Student: The target is a MaoC-like domain-containing protein: MNNENRIASDIGYSDIKVGAVYSFEKEFSQKDVMDFAKLTGDFSPLHVDEEFGKKSRFKRNVIHGMLAASLFSTLVGMYCPGKKCIYLSQTLKFRKPIFPGDRLLVKGTVISKSESIRVVTIKTEILVKDIVVTEGEAKAMVTEDE

The starting antibody Fv is: VH: QVQLQESGPGLVKPSETLSLTCTVSGFSIKKDFWHWVRQAPGKGLEWLGVINDKGETGYNTPFTSRLTISVDTSKNQFSLKLSSVTAADTAVYYCARWTSYGLTHWGQGTLVTVSS VL: EIVLTQSPDFQSVTPKEKVTITCRASQSVSASLHWYQQKPDQSPKLLIKHISYLASGIPSRFSGSGSGTDFTLTINSLEAEDAATYYCQQDYGAHITFGQGTKLEIK

Backbone model:
Amino acid sequence: MNNENRIASDIGYSDIKVGAVYSFEKEFSQKDVMDFAKLTGDFSPLHVDEEFGKKSRFKRNVIHGMLAASLFSTLVGMYCPGKKCIYLSQTLKFRKPIFPGDRLLVKGTVISKSESIRVVTIKTEILVKDIVVTEGEAKAMVTEDE
Amino acid sequence: QVQLQESGPGLVKPSETLSLTCTVSGFSIKKDFWHWVRQAPGKGLEWLGVINDKGETGYNTPFTSRLTISVDTSKNQFSLKLSSVTAADTAVYYCARWTSYGLTHWGQGTLVTVSS
Amino acid sequence: EIVLTQSPDFQSVTPKEKVTITCRASQSVSASLHWYQQKPDQSPKLLIKHISYLASGIPSRFSGSGSGTDFTLTINSLEAEDAATYYCQQDYGAHITFGQGTKLEIK
């Protein structure tokens, strides 16, 4: 997946359809994990200390659950609804660990719309090898031009 | 075991309304998404539209003026109405369950012929 | 609208041979590309989901590959029962579209 031309989609509320699917792929390196730790201050040894990771129940370092979940911000802000939205809420369940180098499929499905308040509800998932590893629901308000 | 079954008249006169119902058994229609797809004789598959349990729909563009999909959650059914039909609407009509991972379950299909 | 173009439209094939069918999308569909098998007088059946993952009960001789805009369905060692029409389908964005279909005949 080439991410160099990052142009947010421009979808109006009426053009967002129930059942619409948006997705992209992502892979995090150990360097990306270290960069996230530096940015956020989360240096928990499970993520950044190789020896601690080897001795853990996972037998290696695990990426931050919140680093993976941050990809839902990309989905909402860049794909659907894209530039014309205010991100209201996100629920999260971390079902399985994600390791550096895993190929992630980030997927959003529009499951409903609330016309009175112009809010879309999006089922957000991250899959590794077709298995859901992180999931939740996003709610976003669509700001629309006339 | 999830099963979908189409029902409705097999013959419809031109300019009238084609009406079909899909009955879902073994699974609650309050989950997932429910689609209509048709196939004219000897032709490929054509998606018509989708509905969720709240009655929210998405229609394929050519059909937006003629197509109505509806849901009755108390009967575990969803329905299709296509108005102002012509011979071009003669097809096998399928209902299908969509989980965002493909159309996983299909009805057996019902042929609707538009003829005088 | 995302147009899916399959190739070939028709292929006559010998049992036990390898068959490939291609599907090209007019724009990227990410991983939202699926394959269906439709035997004569039957409903379509989901064969492969998300490019490469077999649906439940599908034999391992079927496989899928590709990314973005170019996708391939492969049947390794064709069986007589595989005579059918095969469709690719995308569900990226607001509208579902199908490829035009590829008909496989035996012999």
């Amino acid at each position: 997946m080439n991410n160099e031309n990052r142009i947010a989609s421009d979808i109006g509320y009426s053009d967002i359809k129930v059942g619409a699917v948006y997705s992209f792929e992502k892979e995090f390196s150990q360097k990306d994990v270290m960069d996230f730790a530096k940015l956020t201050g989360d240096f928990s040894p499970l993520h950044v200390d190789e020896e601690f990771g080897k001795k853990s129940r996972f037998k290696r370092n695990v990426i931050h659950g919140m680093l993976a979940a941050s990809l839902f911000s990309t989905l909402v802000g860049m794909y659907c609804p894209g530039k014309k939205c205010i991100y209201l809420s996100q629920t999260l369940k971390f079902r399985k660990p994600i390791f550096p180098g895993d190929r992630l499929l980030v997927k959003g499905t529009v499951i409903s719309k609330s016309e009175s308040i112009r809010v879309v509800t999006i089922k957000t998932e991250i899959l590794v090898k077709d298995i859901v590893v992180t999931e939740g629901e996003a709610k976003a308000m669509v700001t629309e031009d006339e | 075991q999830v099963q979908l079954q189409e029902s409705g008249p097999g013959l419809v006169k031109p300019s009238e309304t084609l009406s079909l119902t899909c009955t879902v058994s073994g699974f609650s229609i309050k989950k997932d998404f429910w689609h209509w797809v048709r196939q004219a004789p000897g032709k490929g598959l054509e998606w018509l539209g989708v509905i969720n349990d709240k009655g929210e729909t998405g229609y394929n563009t050519p059909f937006t003026s003629r197509l109505t999909i509806s849901v009755d959650t108390s009967k575990n059914q969803f329905s299709l109405k296509l108005s102002s039909v012509t011979a071009a609407d003669t097809a096998v009509y399928y209902c299908a369950r969509w989980t965002s991972y493909g159309l996983t379950h299909w009805g057996q299909g019902t042929l609707v012929t538009v003829s005088s | 609208e995302i147009v899916l173009t399959q190739s070939p439209d028709f292929q006559s094939v010998t049992p036990k041979e390898k068959v490939t069918i291609t599907c090209r999308a007019s724009q990227s569909v990410s991983a939202s590309l699926h394959w269906y098998q439709q035997k004569p007088d039957q409903s379509p059946k989901l064969l492969i989901k998300h490019i490469s993952y077999l649906a439940s009960g599908i034999p391992s001789r079927f496989s899928g590959s590709g990314s973005g805009t170019d996708f391939t369905l492969t049947i390794n060692s064709l069986e007589a029962e595989d005579a059918a029409t095969y469709y690719c389908q995308q569900d990226y964005g607001a509208h579902i579209t199908f490829g035009q279909g590829t008909k496989l005949e035996i012999k």

Tutor: All the structures and binding outcomes discussed here are computed predictions, not measurements.

Student: Numbering sequentially along each chain, what does heavy-chain Ser100Thr do?

Tutor: Predicted affinity rises, and this variant becomes the template. The CDR-H3 residue keeps its backbone hydrogen bond to target Lys107, adds hydrogen bonds to Lys107 and Glu125, and packs against Glu125 instead of Thr109. Its extra methyl may help orient the hydroxyl. Heavy-chain Tyr101 shifts its hydrogen bond from target Glu125 to the Asp130 backbone.

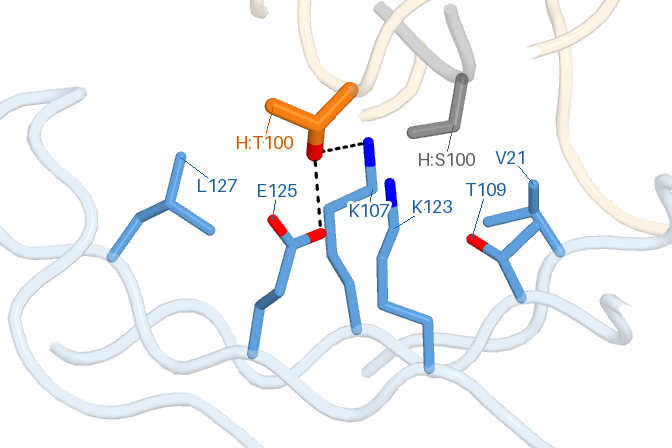
Heavy-chain Ser100Thr, with the old side chain gray, the new one orange, and target residues including Lys107, Thr109 and Glu125 blue. Here and below, any dashes link polar atoms that lie close in one sampled model; the text follows the consensus of the predictions, so the two can differ.

Student: What about light-chain Tyr53Thr?

Tutor: It is predicted to impair binding severely, so the template stays. In CDR-L2, tyrosine lies against target Lys129 and Asp130. Threonine is probably too short to cover them, though the variant has no reliable pose to inspect.

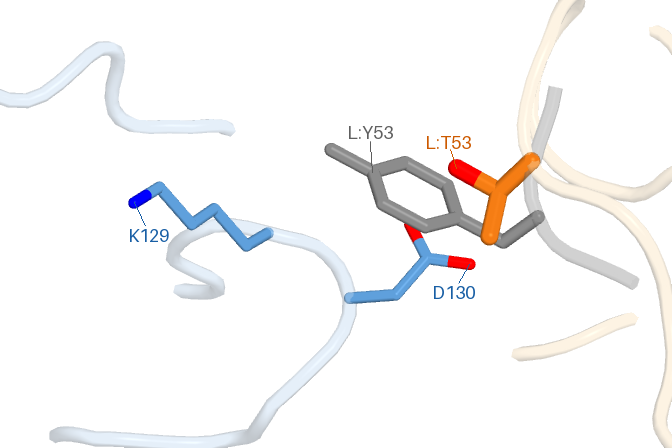
Light-chain Tyr53Thr beside target Lys129 and Asp130.

Student: And heavy-chain Lys54Asn?

Tutor: That ranks lower and is dropped. The CDR-H2 lysine rests against target Ser112, whereas asparagine makes no lasting contact, suggesting that reach matters. Heavy-chain Thr100 also loses a hydrogen bond to target Lys107.

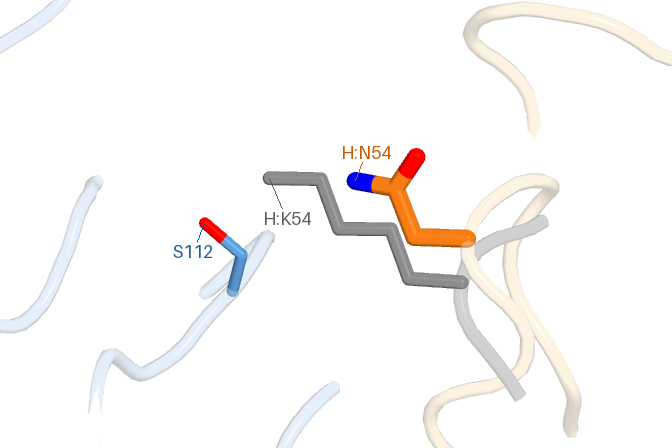
Heavy-chain Lys54Asn beside target Ser112.

Student: How does light-chain Tyr92Leu fare?

Tutor: Predicted affinity falls sharply, and tyrosine stays. Its ring in CDR-L3 meets target Tyr22 and Ser23. This template may depend on that broad contact, but the leucine variant cannot be placed with confidence.

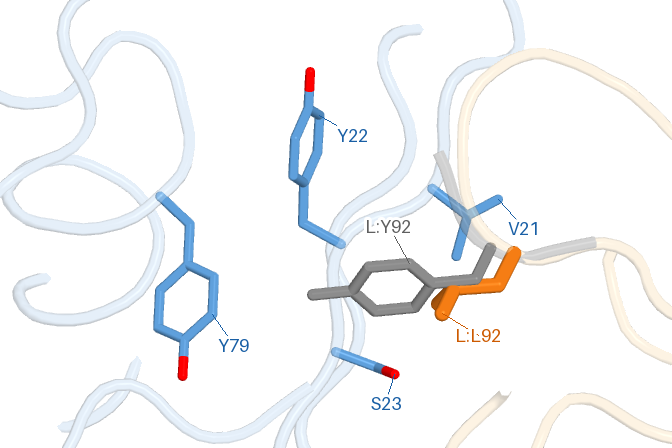
Light-chain Tyr92Leu with target Val21, Tyr22, Ser23 and Tyr79.

Student: The next step is heavy-chain Glu56Tyr + light-chain Tyr92Thr. What happens?

Tutor: The pair is predicted to destabilize the complex greatly and is set aside. In CDR-H2, Glu56 contacts target Val18 and Ser112 and hydrogen-bonds to the Lys113 backbone. Those contacts and the light-chain ring's packing are both at risk, but no dependable pose emerges, and neither mutation can be blamed alone.

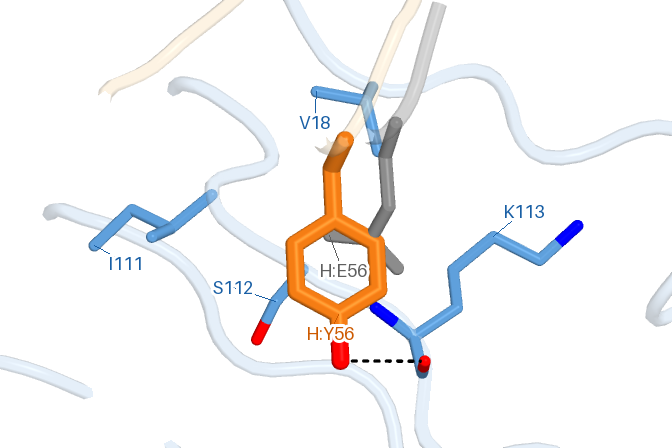
Heavy-chain Glu56Tyr with target Val18, Ser112 and Lys113.

Student: What does heavy-chain Trp98Thr do?

Tutor: It ranks far lower, leaving the template unchanged. This CDR-H3 tryptophan covers Val21 and Thr109 on the target's strands. A short, branched side chain may leave a gap, although the resulting arrangement is uncertain.

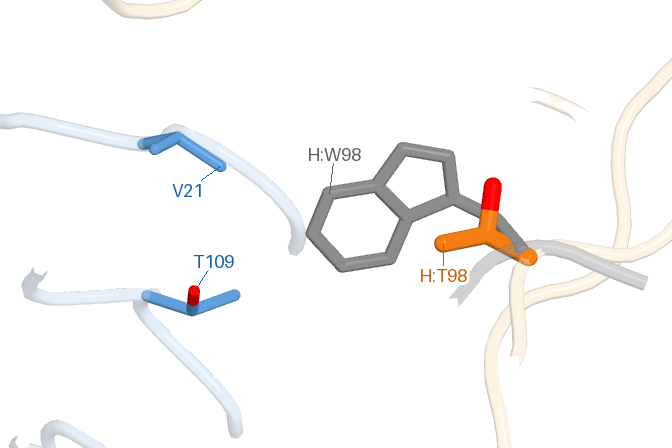
Heavy-chain Trp98Thr with target Val21 and Thr109.

Student: And light-chain Lys49Asn?

Tutor: Predicted affinity falls steeply, so lysine is retained. Although it belongs to the framework, it forms a salt bridge with target Asp130. The variant yields no trustworthy pose, plausibly because short, neutral asparagine cannot replace that charge pairing.

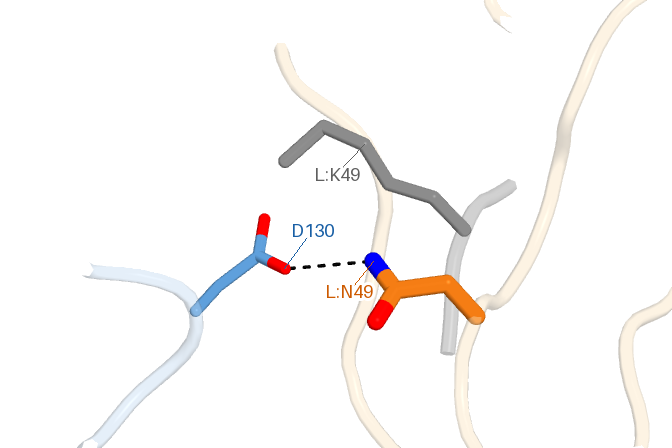
Light-chain Lys49Asn beside target Asp130.

Student: What comes of heavy-chain Tyr101Arg?

Tutor: It is predicted to impair binding badly and is discarded. Tyrosine packs against target Leu127 and Asp130 and hydrogen-bonds to the latter's backbone. Flexible, charged arginine may suit the leucine surface poorly despite the nearby acids, but its placement is unresolved.

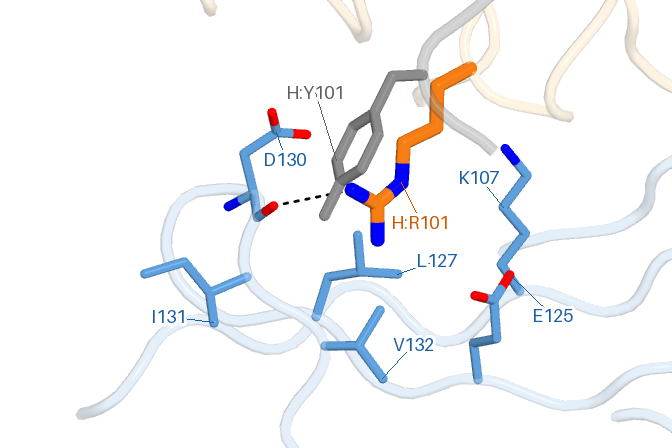
Heavy-chain Tyr101Arg with target Glu125, Leu127 and Asp130.

Student: How about light-chain Ser32Leu?

Tutor: This mutation is predicted to stabilize the complex and joins the template. The CDR-L1 serine only grazes target Val21, Ser23 and Lys107, while leucine packs against all three. It probably fills spare room beside the valine and the lysine's hydrocarbon stem. Light-chain Ser30 also gains packing against target Ser23.

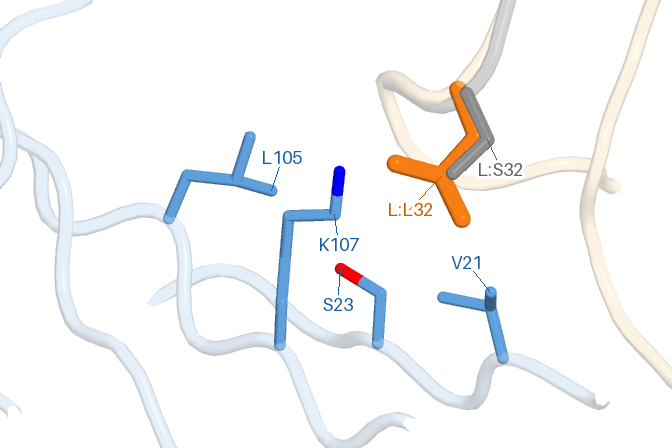
Light-chain Ser32Leu with target Val21, Ser23 and Lys107.

Student: What happens with heavy-chain Phe33Leu + Gly58Asn?

Tutor: The pair ranks higher, and both carry forward. In CDR-H1, leucine loosens phenylalanine's contact with target Val18, Gly19, Thr109 and Ile111. In CDR-H2, where glycine hardly reaches target Val18, asparagine hydrogen-bonds to that residue's backbone and leans on Lys17. Heavy-chain Glu56 adds packing against target Lys113. This step alone cannot divide the credit.

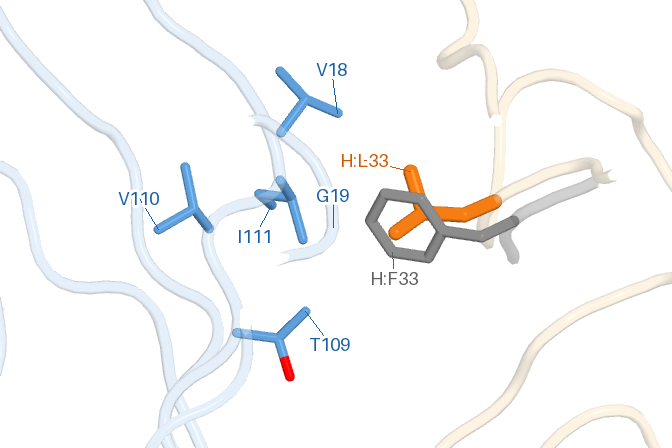
Heavy-chain Phe33Leu with target Val18, Gly19, Thr109 and Ile111.

Student: And heavy-chain Thr100Ser + Tyr101Phe?

Tutor: Predicted affinity is about level, so the template stands. Serine keeps the hydrogen bonds to target Lys107 and Glu125 but loses packing against Glu125 and Leu127. Phenylalanine loses the bond to target Asp130's backbone, yet packs against Asp130 and Leu127. The changes may offset each other.

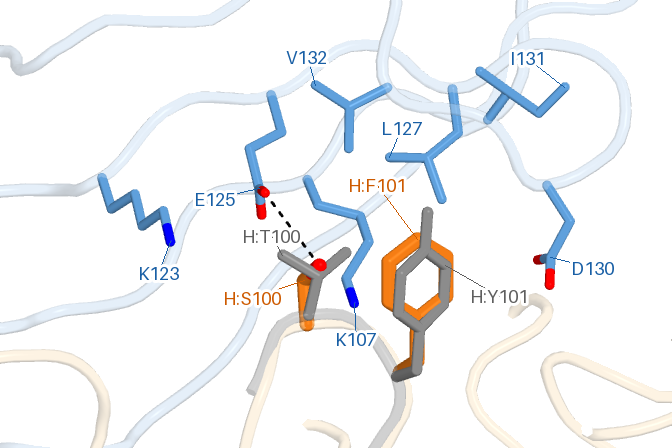
Heavy-chain Thr100Ser + Tyr101Phe with target Lys107, Glu125, Leu127 and Asp130.

Student: What does the reversal, heavy-chain Leu33Phe, show?

Tutor: It ranks about the same, and leucine stays. The ring restores packing against target Val18, Gly19, Thr109 and Ile111, while heavy-chain Glu56 loses its packing against target Lys113. Since either residue serves, the earlier pair's gain probably comes from heavy-chain Asn58.

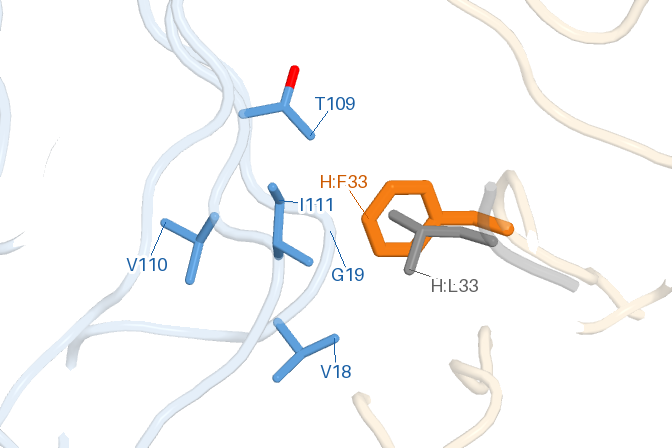
Heavy-chain Leu33Phe with target Val18, Gly19, Thr109 and Ile111.

Student: How does light-chain Ser30Glu + Tyr92Leu do?

Tutor: Predicted binding hardly changes, and neither is adopted. Glutamate loses serine's hydrogen bond to target Ser23, and leucine only brushes target Tyr22, where tyrosine packs. These contacts don't explain why Tyr92Leu is now tolerated. The intervening mutations may provide enough support elsewhere, or glutamate may compensate.

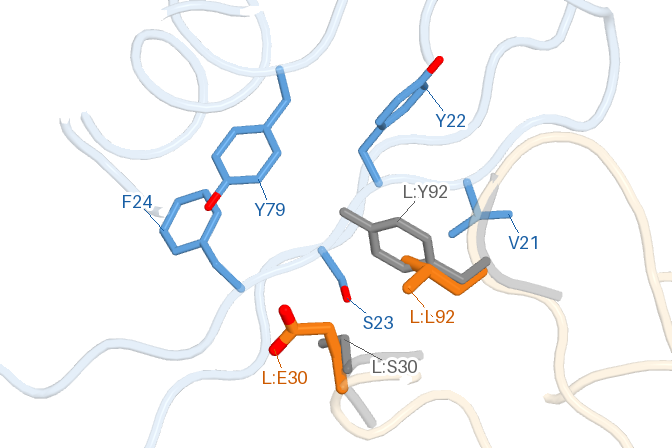
Light-chain Ser30Glu + Tyr92Leu with target Val21, Tyr22 and Ser23.

Student: What about heavy-chain Trp98Lys?

Tutor: It is predicted to improve binding and enters the template. Tryptophan packs against target Val21 and Thr109, whereas lysine merely skims Gly19 and Val21, so the contacts don't account for the gain. The ring is evidently dispensable here. Lysine's length might distinguish it from threonine, but the two are tried on different templates.

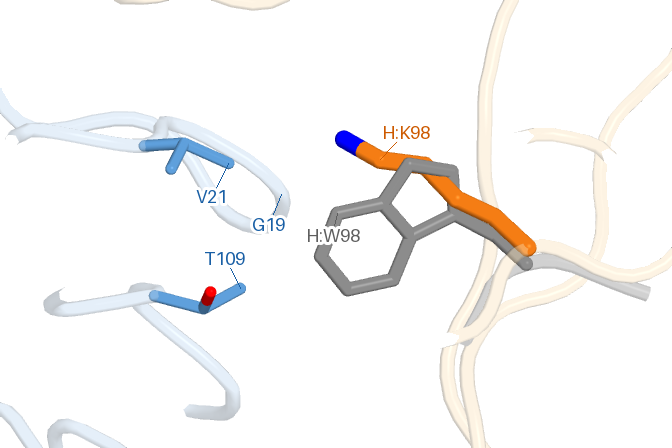
Heavy-chain Trp98Lys with target Gly19, Val21 and Thr109.

Student: And light-chain Gly93Met?

Tutor: The ranking is essentially unchanged, so glycine remains. Both residues make the same backbone-to-backbone hydrogen bond from CDR-L3 to target Val21. Methionine adds contact with target Tyr22 without evident benefit, suggesting that the main chain does the work.

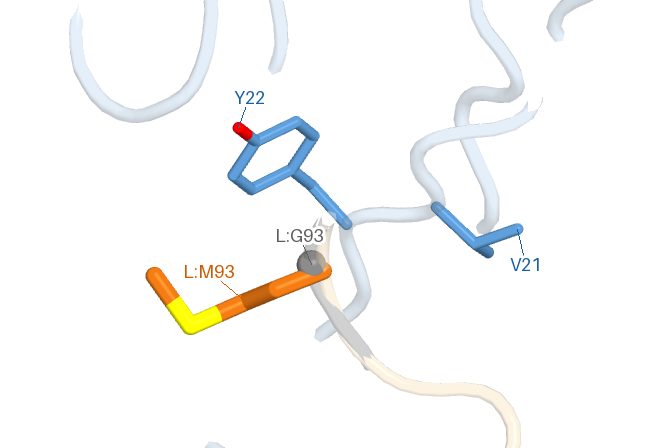
Light-chain Gly93Met with target Val21 and Tyr22.

Student: What does light-chain Ser30Gly do?

Tutor: Predicted affinity holds roughly steady, and the template is kept. The CDR-L1 serine hydrogen-bonds to target Ser23 and packs against it, while glycine has no persistent contact. That bond may be worth little because water can satisfy both hydroxyls.

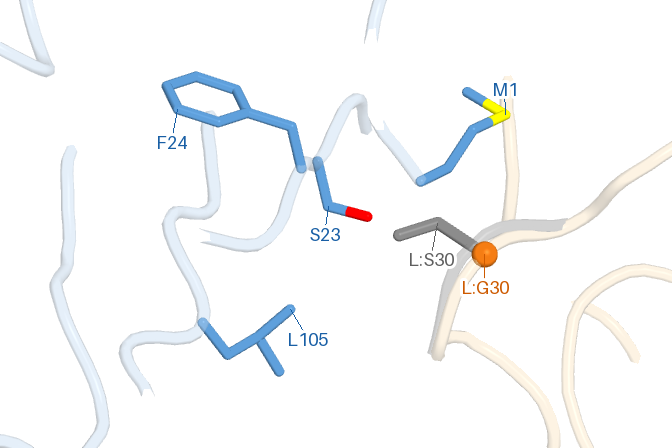
Light-chain Ser30Gly with target Ser23, Phe24 and Leu105.

Student: Which design ranks best overall?

Tutor: The one with heavy-chain Phe33Leu + Gly58Asn + Trp98Lys + Ser100Thr and light-chain Ser32Leu. It ranks far above the start, with a confidently predicted interface. Its sequence is: VH: QVQLQESGPGLVKPSETLSLTCTVSGFSIKKDLWHWVRQAPGKGLEWLGVINDKGETNYNTPFTSRLTISVDTSKNQFSLKLSSVTAADTAVYYCARKTTYGLTHWGQGTLVTVSS VL: EIVLTQSPDFQSVTPKEKVTITCRASQSVSALLHWYQQKPDQSPKLLIKHISYLASGIPSRFSGSGSGTDFTLTINSLEAEDAATYYCQQDYGAHITFGQGTKLEIK

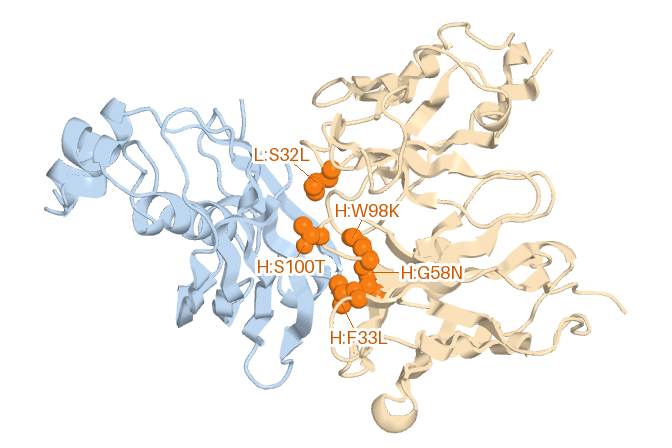
The whole final complex, with the target pale blue, the binder pale orange, and side chains that differ from the start as orange spheres.

Student: So what does this target want from a binder?

Tutor: Around target Leu127, Lys129 and Asp130, the predictions favor a positive charge at light-chain 49 and aromatic rings at light-chain 53 and heavy-chain 101. Across the strands, they favor leucine at light-chain 32 against target Val21, Ser23 and Lys107, and a small hydroxyl residue, preferably threonine, at heavy-chain 100 beside target Glu125. In CDR-H2, they favor Asn58 bonding to the target's Val18 backbone and a long Lys54 reaching target Ser112.

Heavy-chain Glu56 and light-chain Tyr92 are the safer choices, though the first is never changed alone and the second's importance depends on context. At heavy-chain 98, lysine outranks tryptophan. Heavy-chain 33 and light-chain 30 and 93 tolerate the alternatives tried. The predictions argue against shortening light-chain 49 or heavy-chain 54 to asparagine, placing threonine at light-chain 53 or heavy-chain 98, and exchanging the heavy-chain 101 ring for arginine.